# Side-chain swaps in a minibinder for LSm6

The target was the eukaryotic U6 snRNA-associated Sm-like protein LSm6.

Target sequence: MAEQEAAPAAPIGSPSDFLKNTVGQLVSVRLNSGVDYRGILSCLDAYLNIAMEQTEEVVNGQVRNRYGDSFIRGNNVLYISKVTTS

Starting binder: SERVLRLILESRSGQRLTVVVRYRLPRSDRDVQAFEVRLPSGRRLRIVIKQSARDRGRLLVNVDDEDGNWVLVPIDRDADEVTVPLDFLELN

Co-folded model of the target and the binder:
Amino acid sequence: MAEQEAAPAAPIGSPSDFLKNTVGQLVSVRLNSGVDYRGILSCLDAYLNIAMEQTEEVVNGQVRNRYGDSFIRGNNVLYISKVTTS
Amino acid sequence: SERVLRLILESRSGQRLTVVVRYRLPRSDRDVQAFEVRLPSGRRLRIVIKQSARDRGRLLVNVDDEDGNWVLVPIDRDADEVTVPLDFLELN
Repeated sequence: MAEQEAAPAAPIGSPSDFLKNTVGQLVSVRLNSGVDYRGILSCLDAYLNIAMEQTEEVVNGQVRNRYGDSFIRGNNVLYISKVTTS
Repeated sequence: SERVLRLILESRSGQRLTVVVRYRLPRSDRDVQAFEVRLPSGRRLRIVIKQSARDRGRLLVNVDDEDGNWVLVPIDRDADEVTVPLDFLELN
């Protein structure tokens, strides 16, 4: 497996404002349990508590449940990513 | 003063690339450090390490690509490695 060192880059304003700019995007939230939730991000706080709209629960690439508004506690969050269309 | 974080970038197909990031602990929530890595494919990724605005016990690691895809991973301030899934990207 390859290993590289990242090179320093100049900071740009966009990285420092990242969290402010993510509200309204379609995101995927992976929980520590291994479950994914996909939906429109409506709120993300400093503890990584997440409010989402039009939420789908996804397991093994398949939608298992659909919810309206949902809330995810930050301590359960493994990561958040932007969902890209394929 | 210098810290080292091993980012294990994992593609959708399960390919892995370890990126070593040498950074200093942020001193405030405006103290942002950015890094760049070129993948074997020739694509570039931008890595940002910053302190959480309200949770000083954790850091936020953001990885984004040239197409506007991104992932955000919280880590403990003392973490020395983290797996970063990049479902939007191939590494080779």

Every structure and every effect on binding described here was computed, not measured.

## Histidine in place of Arg6, phenylalanine in place of Glu36, isoleucine in place of Trp70

In the starting binder, the first reference, Arg6 grazed target Glu3 and Glu36 paired backbones with target Ala7. Binder Trp70 lay against target Phe18, Thr22, Val27, Ile80, Ser81 and Lys82, hydrogen-bonding to Gln25 and the Lys82 backbone.

The mutant ranked far worse and could not be placed reliably on the target. Losing the broad indole ring was the likeliest cause, though that swap was not isolated.

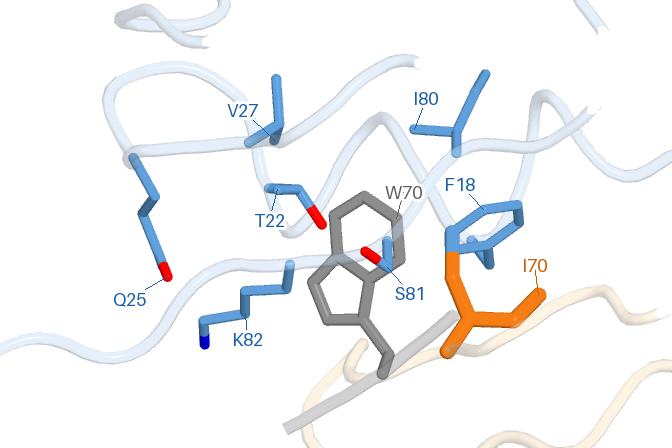
Isoleucine (orange, new) in place of binder Trp70 (gray, old), with target residues in blue, including Phe18, Gln25 and Ile80. In every panel, a dashed line is a polar contact in that particular model; a bond that most other predictions lack is treated as absent in the text.

## Asparagine in place of Phe35, glutamate in place of Arg46

Binder Phe35 rested on target Ala6 and Ala7, while binder Arg46 touched target Ile12 and hydrogen-bonded to the Ala10 backbone.

These swaps were predicted to destabilize the complex. The binder shifted, bringing Asn35 to target Ala9 and Ala10, and Glu46 to target Ile12, Pro15 and Ser16, with hydrogen bonds to the serine. The new bonds apparently did not repay the disturbance along the target's N-terminal segment.

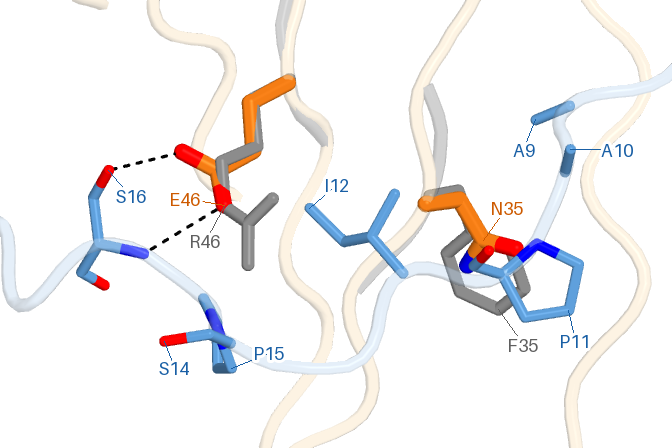
Glutamate in place of binder Arg46 and asparagine in place of Phe35, the old binder overlaid on the new pose, near target Ala9, Ile12 and Ser16.

## Lysine in place of Arg22, glutamine in place of Trp70, phenylalanine in place of Val73

Binder Arg22 formed a salt bridge with target Glu5, Trp70 covered the patch around target Phe18 and Ile80, and Val73 met target Tyr79.

A large predicted loss followed, with no dependable pose. Glutamine can hydrogen-bond but lacks tryptophan's nonpolar face, which may have mattered alongside the other swaps.

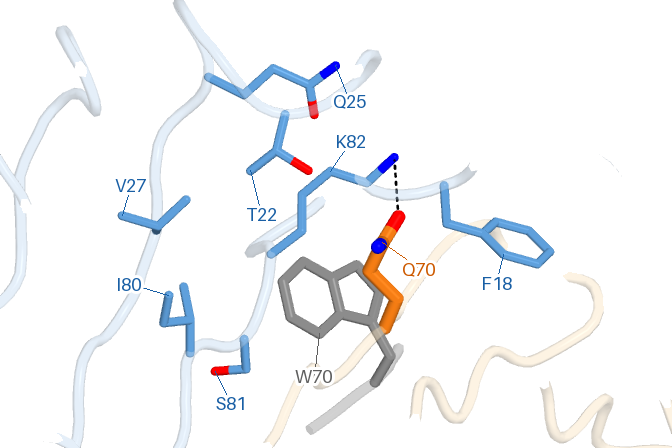
Glutamine in place of binder Trp70, beside target Phe18, Gln25 and Lys82.

## Methionine in place of Leu17, tyrosine in place of Arg54, phenylalanine in place of Leu60

Binder Leu17 touched target Ala2 and Gln4, and Leu60 touched target Leu48. The binder's loop residue Arg54 had no lasting partner.

The ranking hardly moved, and the reference stayed. Met17 kept target Gln4, Tyr54 reached target Tyr47, and Phe60 remained on target Leu48. Preserving hydrophobic character at positions 17 and 60 may explain the tolerance.

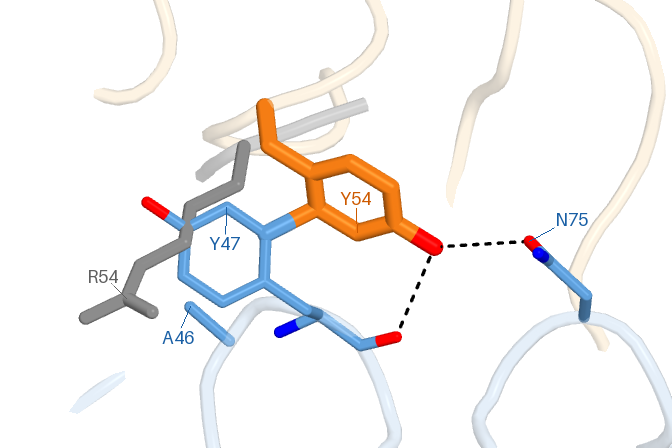
Tyrosine in place of binder Arg54, the old binder overlaid on the new pose, near target Ala46, Tyr47 and Asn75.

## Tyrosine in place of Val19, asparagine in place of Trp70, isoleucine in place of Pro85

Binder Val19 contacted target Ala6, Pro85 contacted target Tyr79, and Trp70 spanned target helix and strand residues.

By the model, this mutant was far less likely to bind, and its position was uncertain. Every mutant lacking Trp70 had fared similarly, implicating the indole, although each carried other swaps.

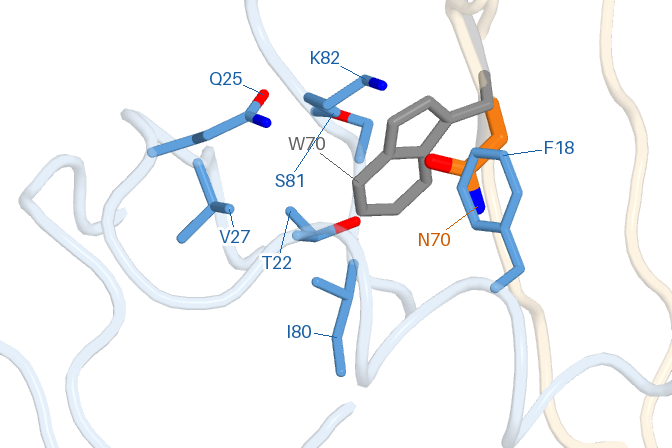
Asparagine in place of binder Trp70, among target Phe18, Val27 and Ile80.

## Leucine in place of Ala34

Binder Ala34 sat against target Ala9 and shared a backbone hydrogen bond with it.

This single swap was expected to reduce affinity. No trustworthy pose emerged; leucine may have been too bulky where the backbones approached closely.

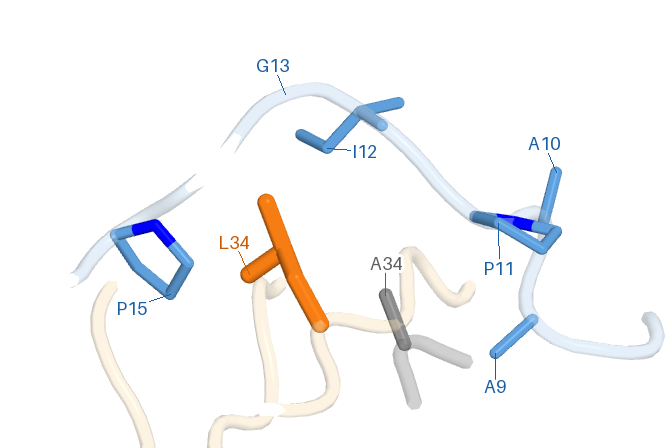
Leucine in place of binder Ala34, near target Ala9, Pro11 and Pro15.

## Glutamate in place of Asp29

Asp29 lay in a binder loop without persistent target contact.

The mutant ranked better and became the reference. Glu29, longer but equally charged, also found no steady partner, so the contacts did not explain the gain.

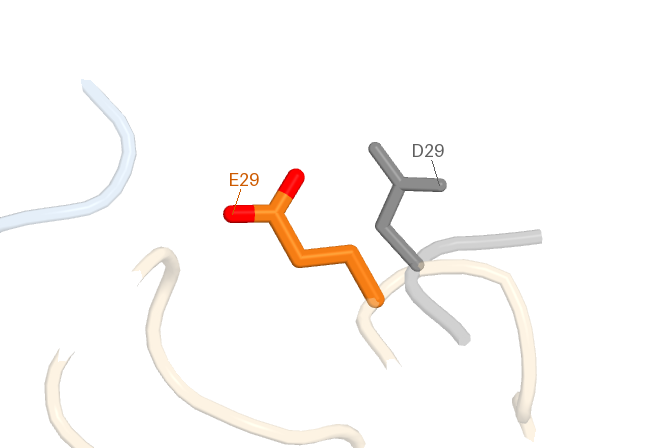
Glutamate in place of binder Asp29, with no target residue near enough to draw.

## Leucine in place of Ala53, asparagine in place of Leu60, methionine in place of Leu72

Binder Ala53 touched target Tyr47. Binder Leu60 and Leu72 both met target Leu48, and Leu72 paired backbones with target Ile80.

The result was a predicted loss. Leu53 moved to target Ala46 and Met72 added target Phe18, but Asn60 let go of target Leu48. A polar amide probably suited that hydrophobic neighbor poorly, though its share of the loss was unknown.

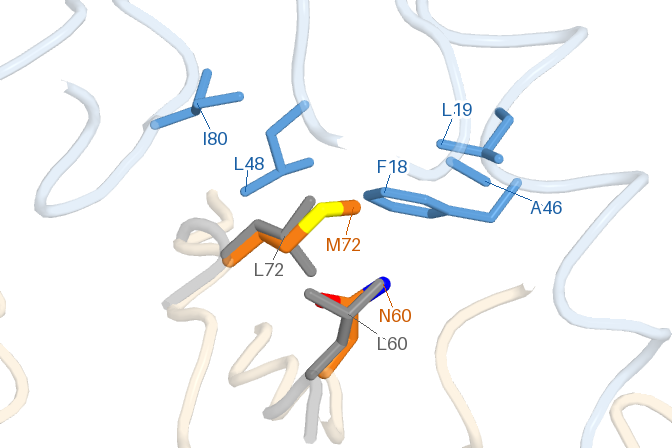
Methionine in place of binder Leu72 and asparagine in place of Leu60, near target Phe18, Leu48 and Ile80.

## Leucine in place of Phe35

Binder Phe35 leaned on target Ala6 and Ala7.

Predicted affinity was essentially unchanged, and the swap was not kept. Leu35 met target Ala9, Ala10 and Pro11 in a shifted pose, where binder Arg16 paired backbones with target Ala2 and Gln4. The target's N-terminal segment seemed able to settle in more than one alignment.

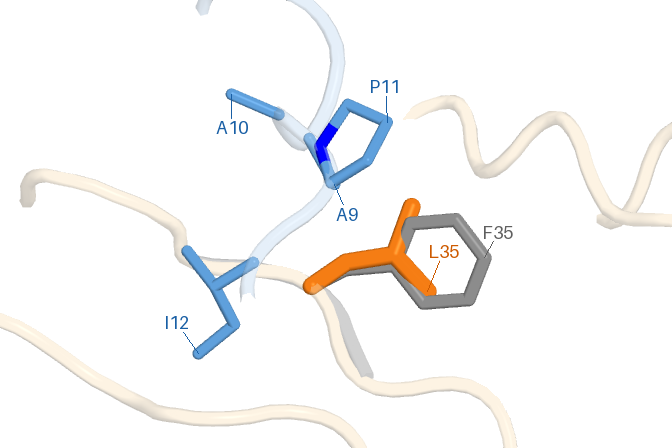
Leucine in place of binder Phe35, the old binder overlaid on the new pose, beside target Ala9 through Ile12.

## Tyrosine in place of Leu72

Binder Leu72 touched target Leu48 and bonded to the backbone of target Ile80.

This mutant ranked level with the reference and did not replace it. Tyr72 kept the bond, contacted target Phe18, Leu19, Leu44 and Ile80, and hydrogen-bonded to the Phe18 backbone. Binder Ser52 lost its bond to target Ala46, perhaps offsetting the added packing.

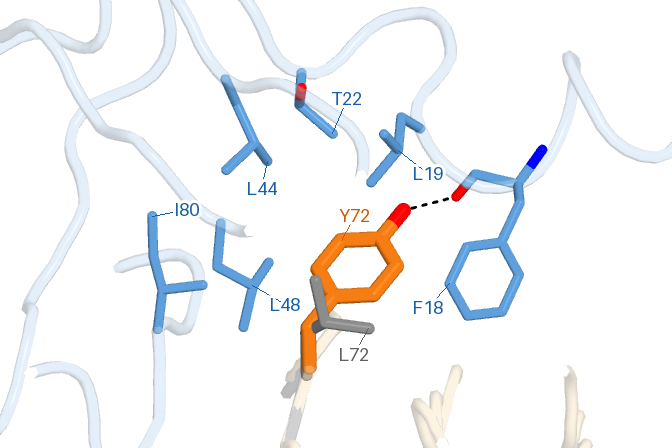
Tyrosine in place of binder Leu72, among target Phe18, Leu19, Leu44 and Ile80.

## Threonine in place of Gly68

Binder Gly68 only brushed target Lys82.

The model judged the mutant less likely to bind. Thr68 made only glancing contact with target Lys82 and Thr84, while the pose shifted and the pairing along the target's N-terminus rearranged. Glycine may have allowed a backbone shape near binder Trp70 that other residues disfavor.

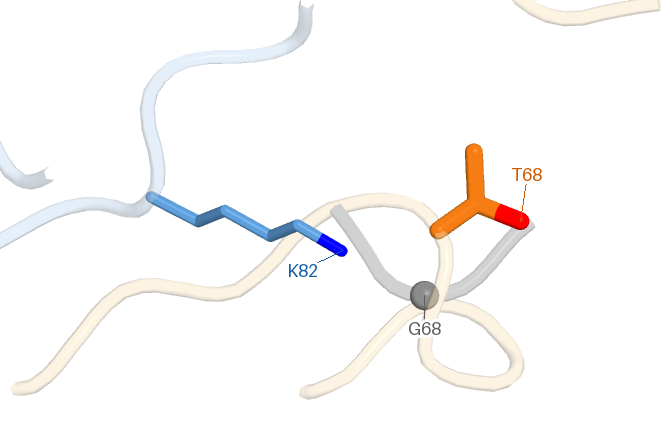
Threonine in place of binder Gly68, beside target Lys82.

## Tyrosine in place of Leu17, valine in place of Leu72, isoleucine in place of Pro74

Binder Leu17 touched target Ala2, Leu72 met target Leu48 and the Ile80 backbone, and Pro74 lay on target Leu48 and Leu78.

Together the swaps ranked worse. Tyr17 hydrogen-bonded to target Gln4 and Ile74 to the target Leu78 backbone, while Val72 traded target Leu48 for Phe18. That trade, or the lost bond from binder Ser52 to target Ala46, may have outweighed the additions.

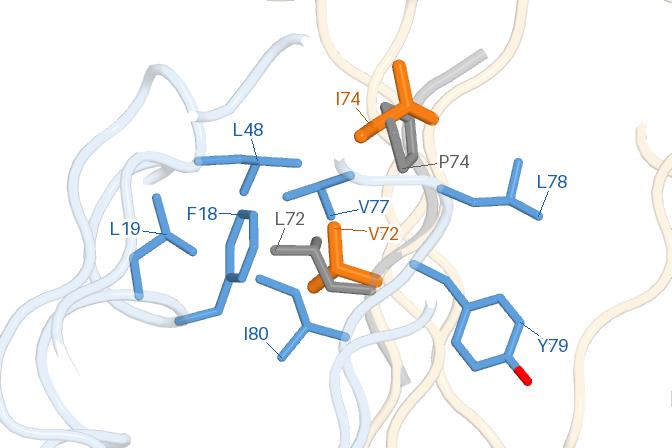
Valine in place of binder Leu72 and isoleucine in place of Pro74, near target Phe18, Leu48 and Leu78.

## Proline in place of Val32, leucine in place of Asn62, glutamine in place of Asn69

Binder Val32, Asn62 and Asn69 contacted target Pro15, Phe18 and Thr84, respectively.

The combination was predicted to destabilize the complex. Each new residue kept its partner, but binder Ala34 stopped packing against target Ala9, as did Ala53 against target Tyr47. The cost may therefore have been indirect.

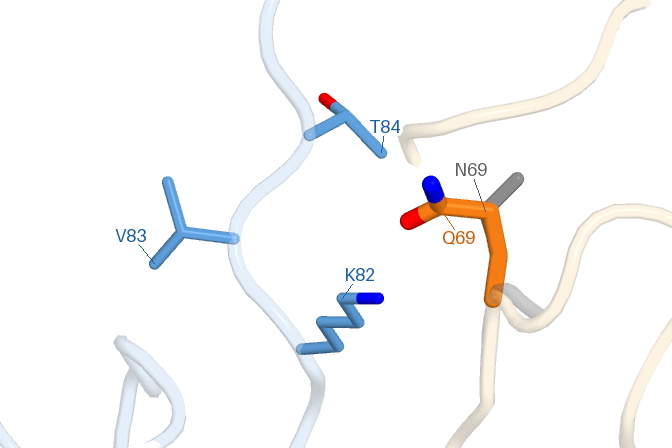
Glutamine in place of binder Asn69, beside target Lys82, Val83 and Thr84.

## Alanine in place of Val20, leucine in place of Glu36, tyrosine in place of Val71

Binder Val20 touched target Glu3 and paired backbones with target Gln4 and Ala6, as Glu36 did with target Ala7. Binder Val71 rested on target Tyr79 and Ser81.

Affinity was expected to fall sharply, and no reliable pose was found. Alanine may have weakened one pairing strand while tyrosine crowded another, but the effects could not be separated.

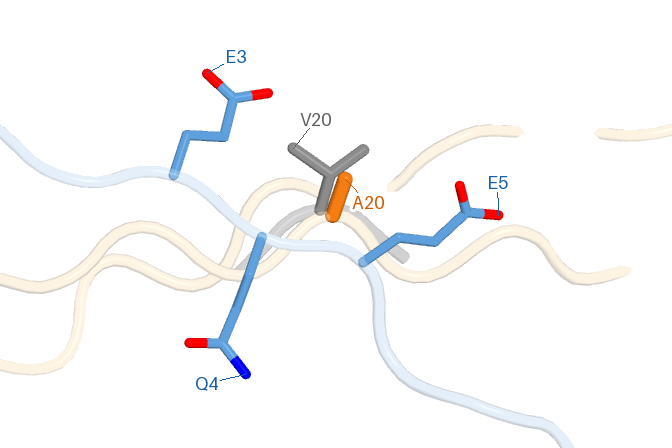
Alanine in place of binder Val20, alongside target Glu3, Gln4 and Glu5.

## Threonine in place of Glu36, glutamate in place of Asp64

Binder Glu36 held target Ala7 through its backbone, whereas Asp64 had no regular target contact.

A predicted gain made this mutant the reference, with Glu29 retained. Thr36 kept the backbone bond, Glu64 still lacked a steady partner, and binder Val37 gained target Ala6. Threonine's preference for strands may have firmed the pairing, although neither swap was tested alone.

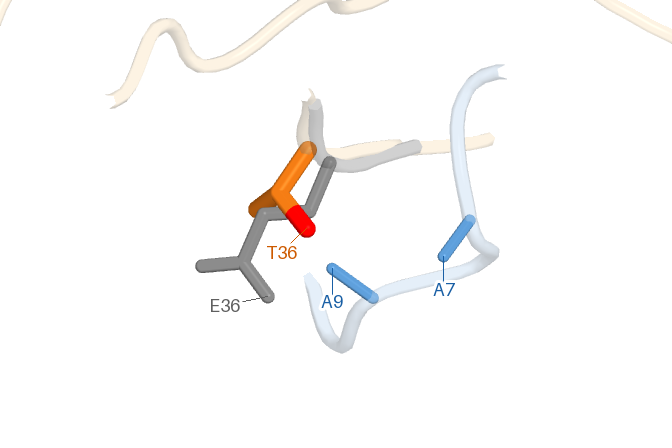
Threonine in place of binder Glu36, near target Ala7 and Ala9.

## Proline in place of Val20, aspartate in place of Asn69

Binder Val20 touched target Glu3 and bonded to the Gln4 and Ala6 backbones; binder Asn69 lay against target Thr84.

Neither gain nor loss was predicted, so the reference stood. Pro20, lacking an amide hydrogen, lost the bond to target Gln4, and binder Thr18 lost its own. A new hydrogen bond from Asp69 to target Thr84 possibly compensated.

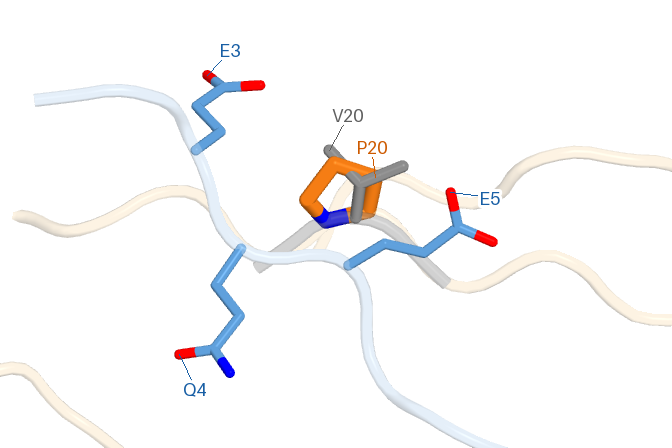
Proline in place of binder Val20, alongside target Glu3, Gln4 and Glu5.

## Alanine in place of Val37

Binder Val37 nestled against target Gln4 and Ala6.

The smaller residue ranked worse. Ala37 scarcely reached target Gln4 and lost Ala6, suggesting that valine's branched side chain had supported this stretch of the target.

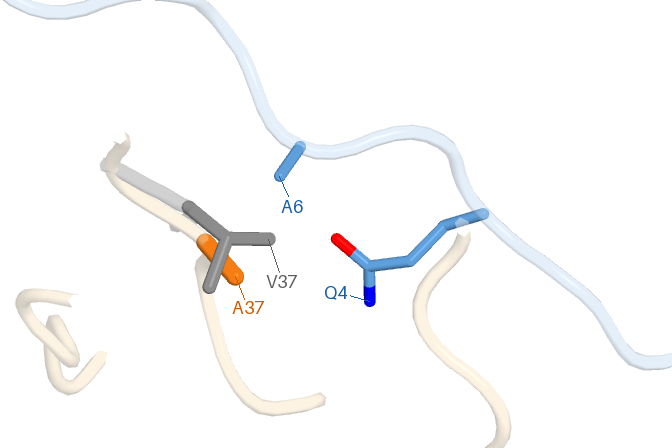
Alanine in place of binder Val37, near target Gln4 and Ala6.

## Tyrosine in place of Leu39, aspartate in place of Gly68, phenylalanine in place of Leu72

Binder Leu39 grazed target Gln4, Gly68 grazed target Lys82, and Leu72 met target Phe18 and the Ile80 backbone.

This mutant was less likely to bind, by the model. Tyr39 had no stable contact, Asp68 hydrogen-bonded with target Lys82, and Phe72 added packing against target Leu19, Leu44 and Ile80. Since tyrosine at 72 had been neutral and threonine at 68 unfavorable, losing glycine was a plausible cause.

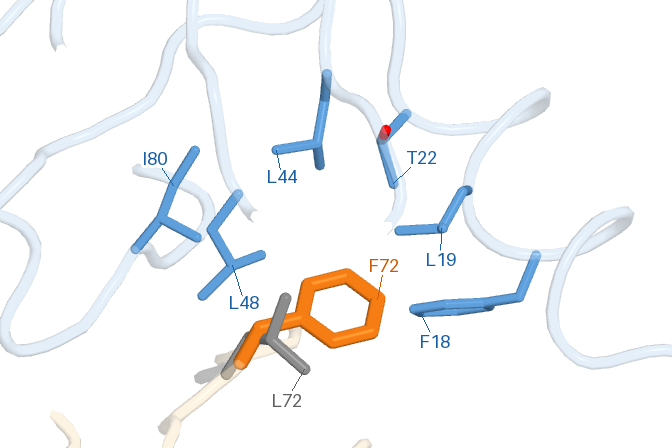
Phenylalanine in place of binder Leu72, among target Phe18, Leu19, Leu44 and Ile80.

## Proline in place of Arg54, isoleucine in place of Leu60, valine in place of Asn62

Binder Arg54 had no fixed partner, Leu60 contacted target Leu48, and Asn62 lay against target Phe18.

The swaps were expected to enhance affinity greatly, and the mutant became the reference. Ile60 and Val62 kept the same partners, Pro54 skimmed target Tyr47, and binder Ala53 gained target Ala46. Nonpolar, β-branched residues may have steadied the strand while matching the hydrophobic surface, and proline may have stiffened the loop. No swap could be credited alone.

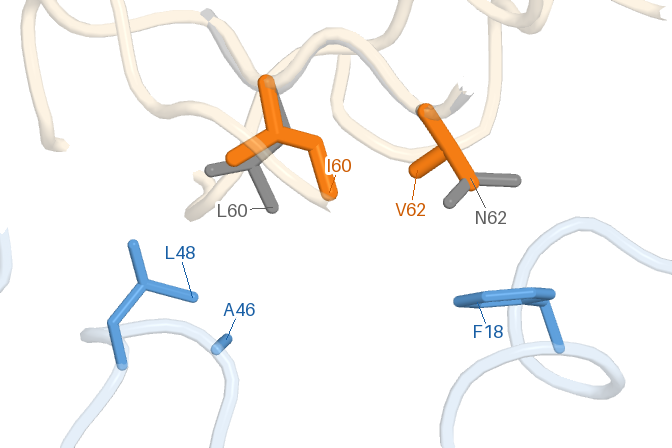
Isoleucine in place of binder Leu60 and valine in place of Asn62, facing target Phe18, Ala46 and Leu48.

## The resulting binder

That last mutant was the best overall and ranked far better than the start. It carried Glu29, Thr36, Pro54, Ile60, Val62 and Glu64.

Final sequence: SERVLRLILESRSGQRLTVVVRYRLPRSERDVQAFTVRLPSGRRLRIVIKQSAPDRGRLIVVVEDEDGNWVLVPIDRDADEVTVPLDFLELN

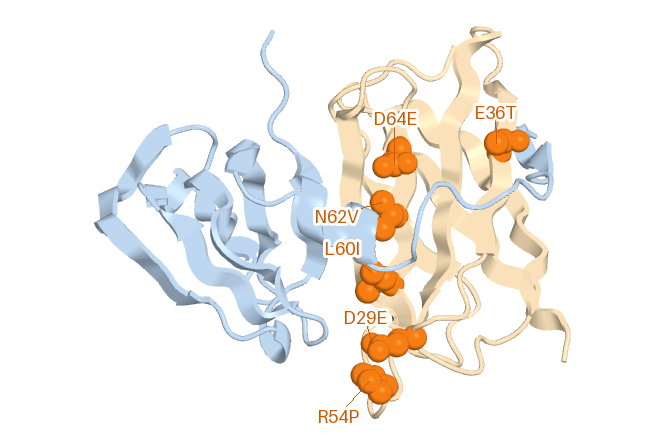
The final complex, with the target pale blue, the binder pale orange and side chains differing from the start as orange spheres.

## What the predictions favored

The predictions favored a binder that held two regions of LSm6. Along the target's N-terminal segment, binder positions 18, 20, 34 and 36 supplied backbone hydrogen bonds, while Arg6 and Arg22 formed salt bridges with target Glu3 and Glu5. In the binder, small alanine was preferred to leucine at 34, valine was preferred to alanine at 37, and threonine at 36 accompanied a predicted gain.

On the target's folded body, the favored designs kept binder Trp70 across target Phe18, Val27 and Ile80, with positions 70 and 72 pairing backbones with target Lys82 and Ile80. The best set β-branched hydrophobic residues at binder 60 and 62 against target Leu48 and Phe18, together with proline at 54. Binder position 72 accepted leucine or tyrosine.

The predictions argued against replacing binder Trp70 or Gly68, adding bulk at 34, trimming 37 and, less certainly, making 60 polar. Added contacts alone were a poor guide to predicted affinity.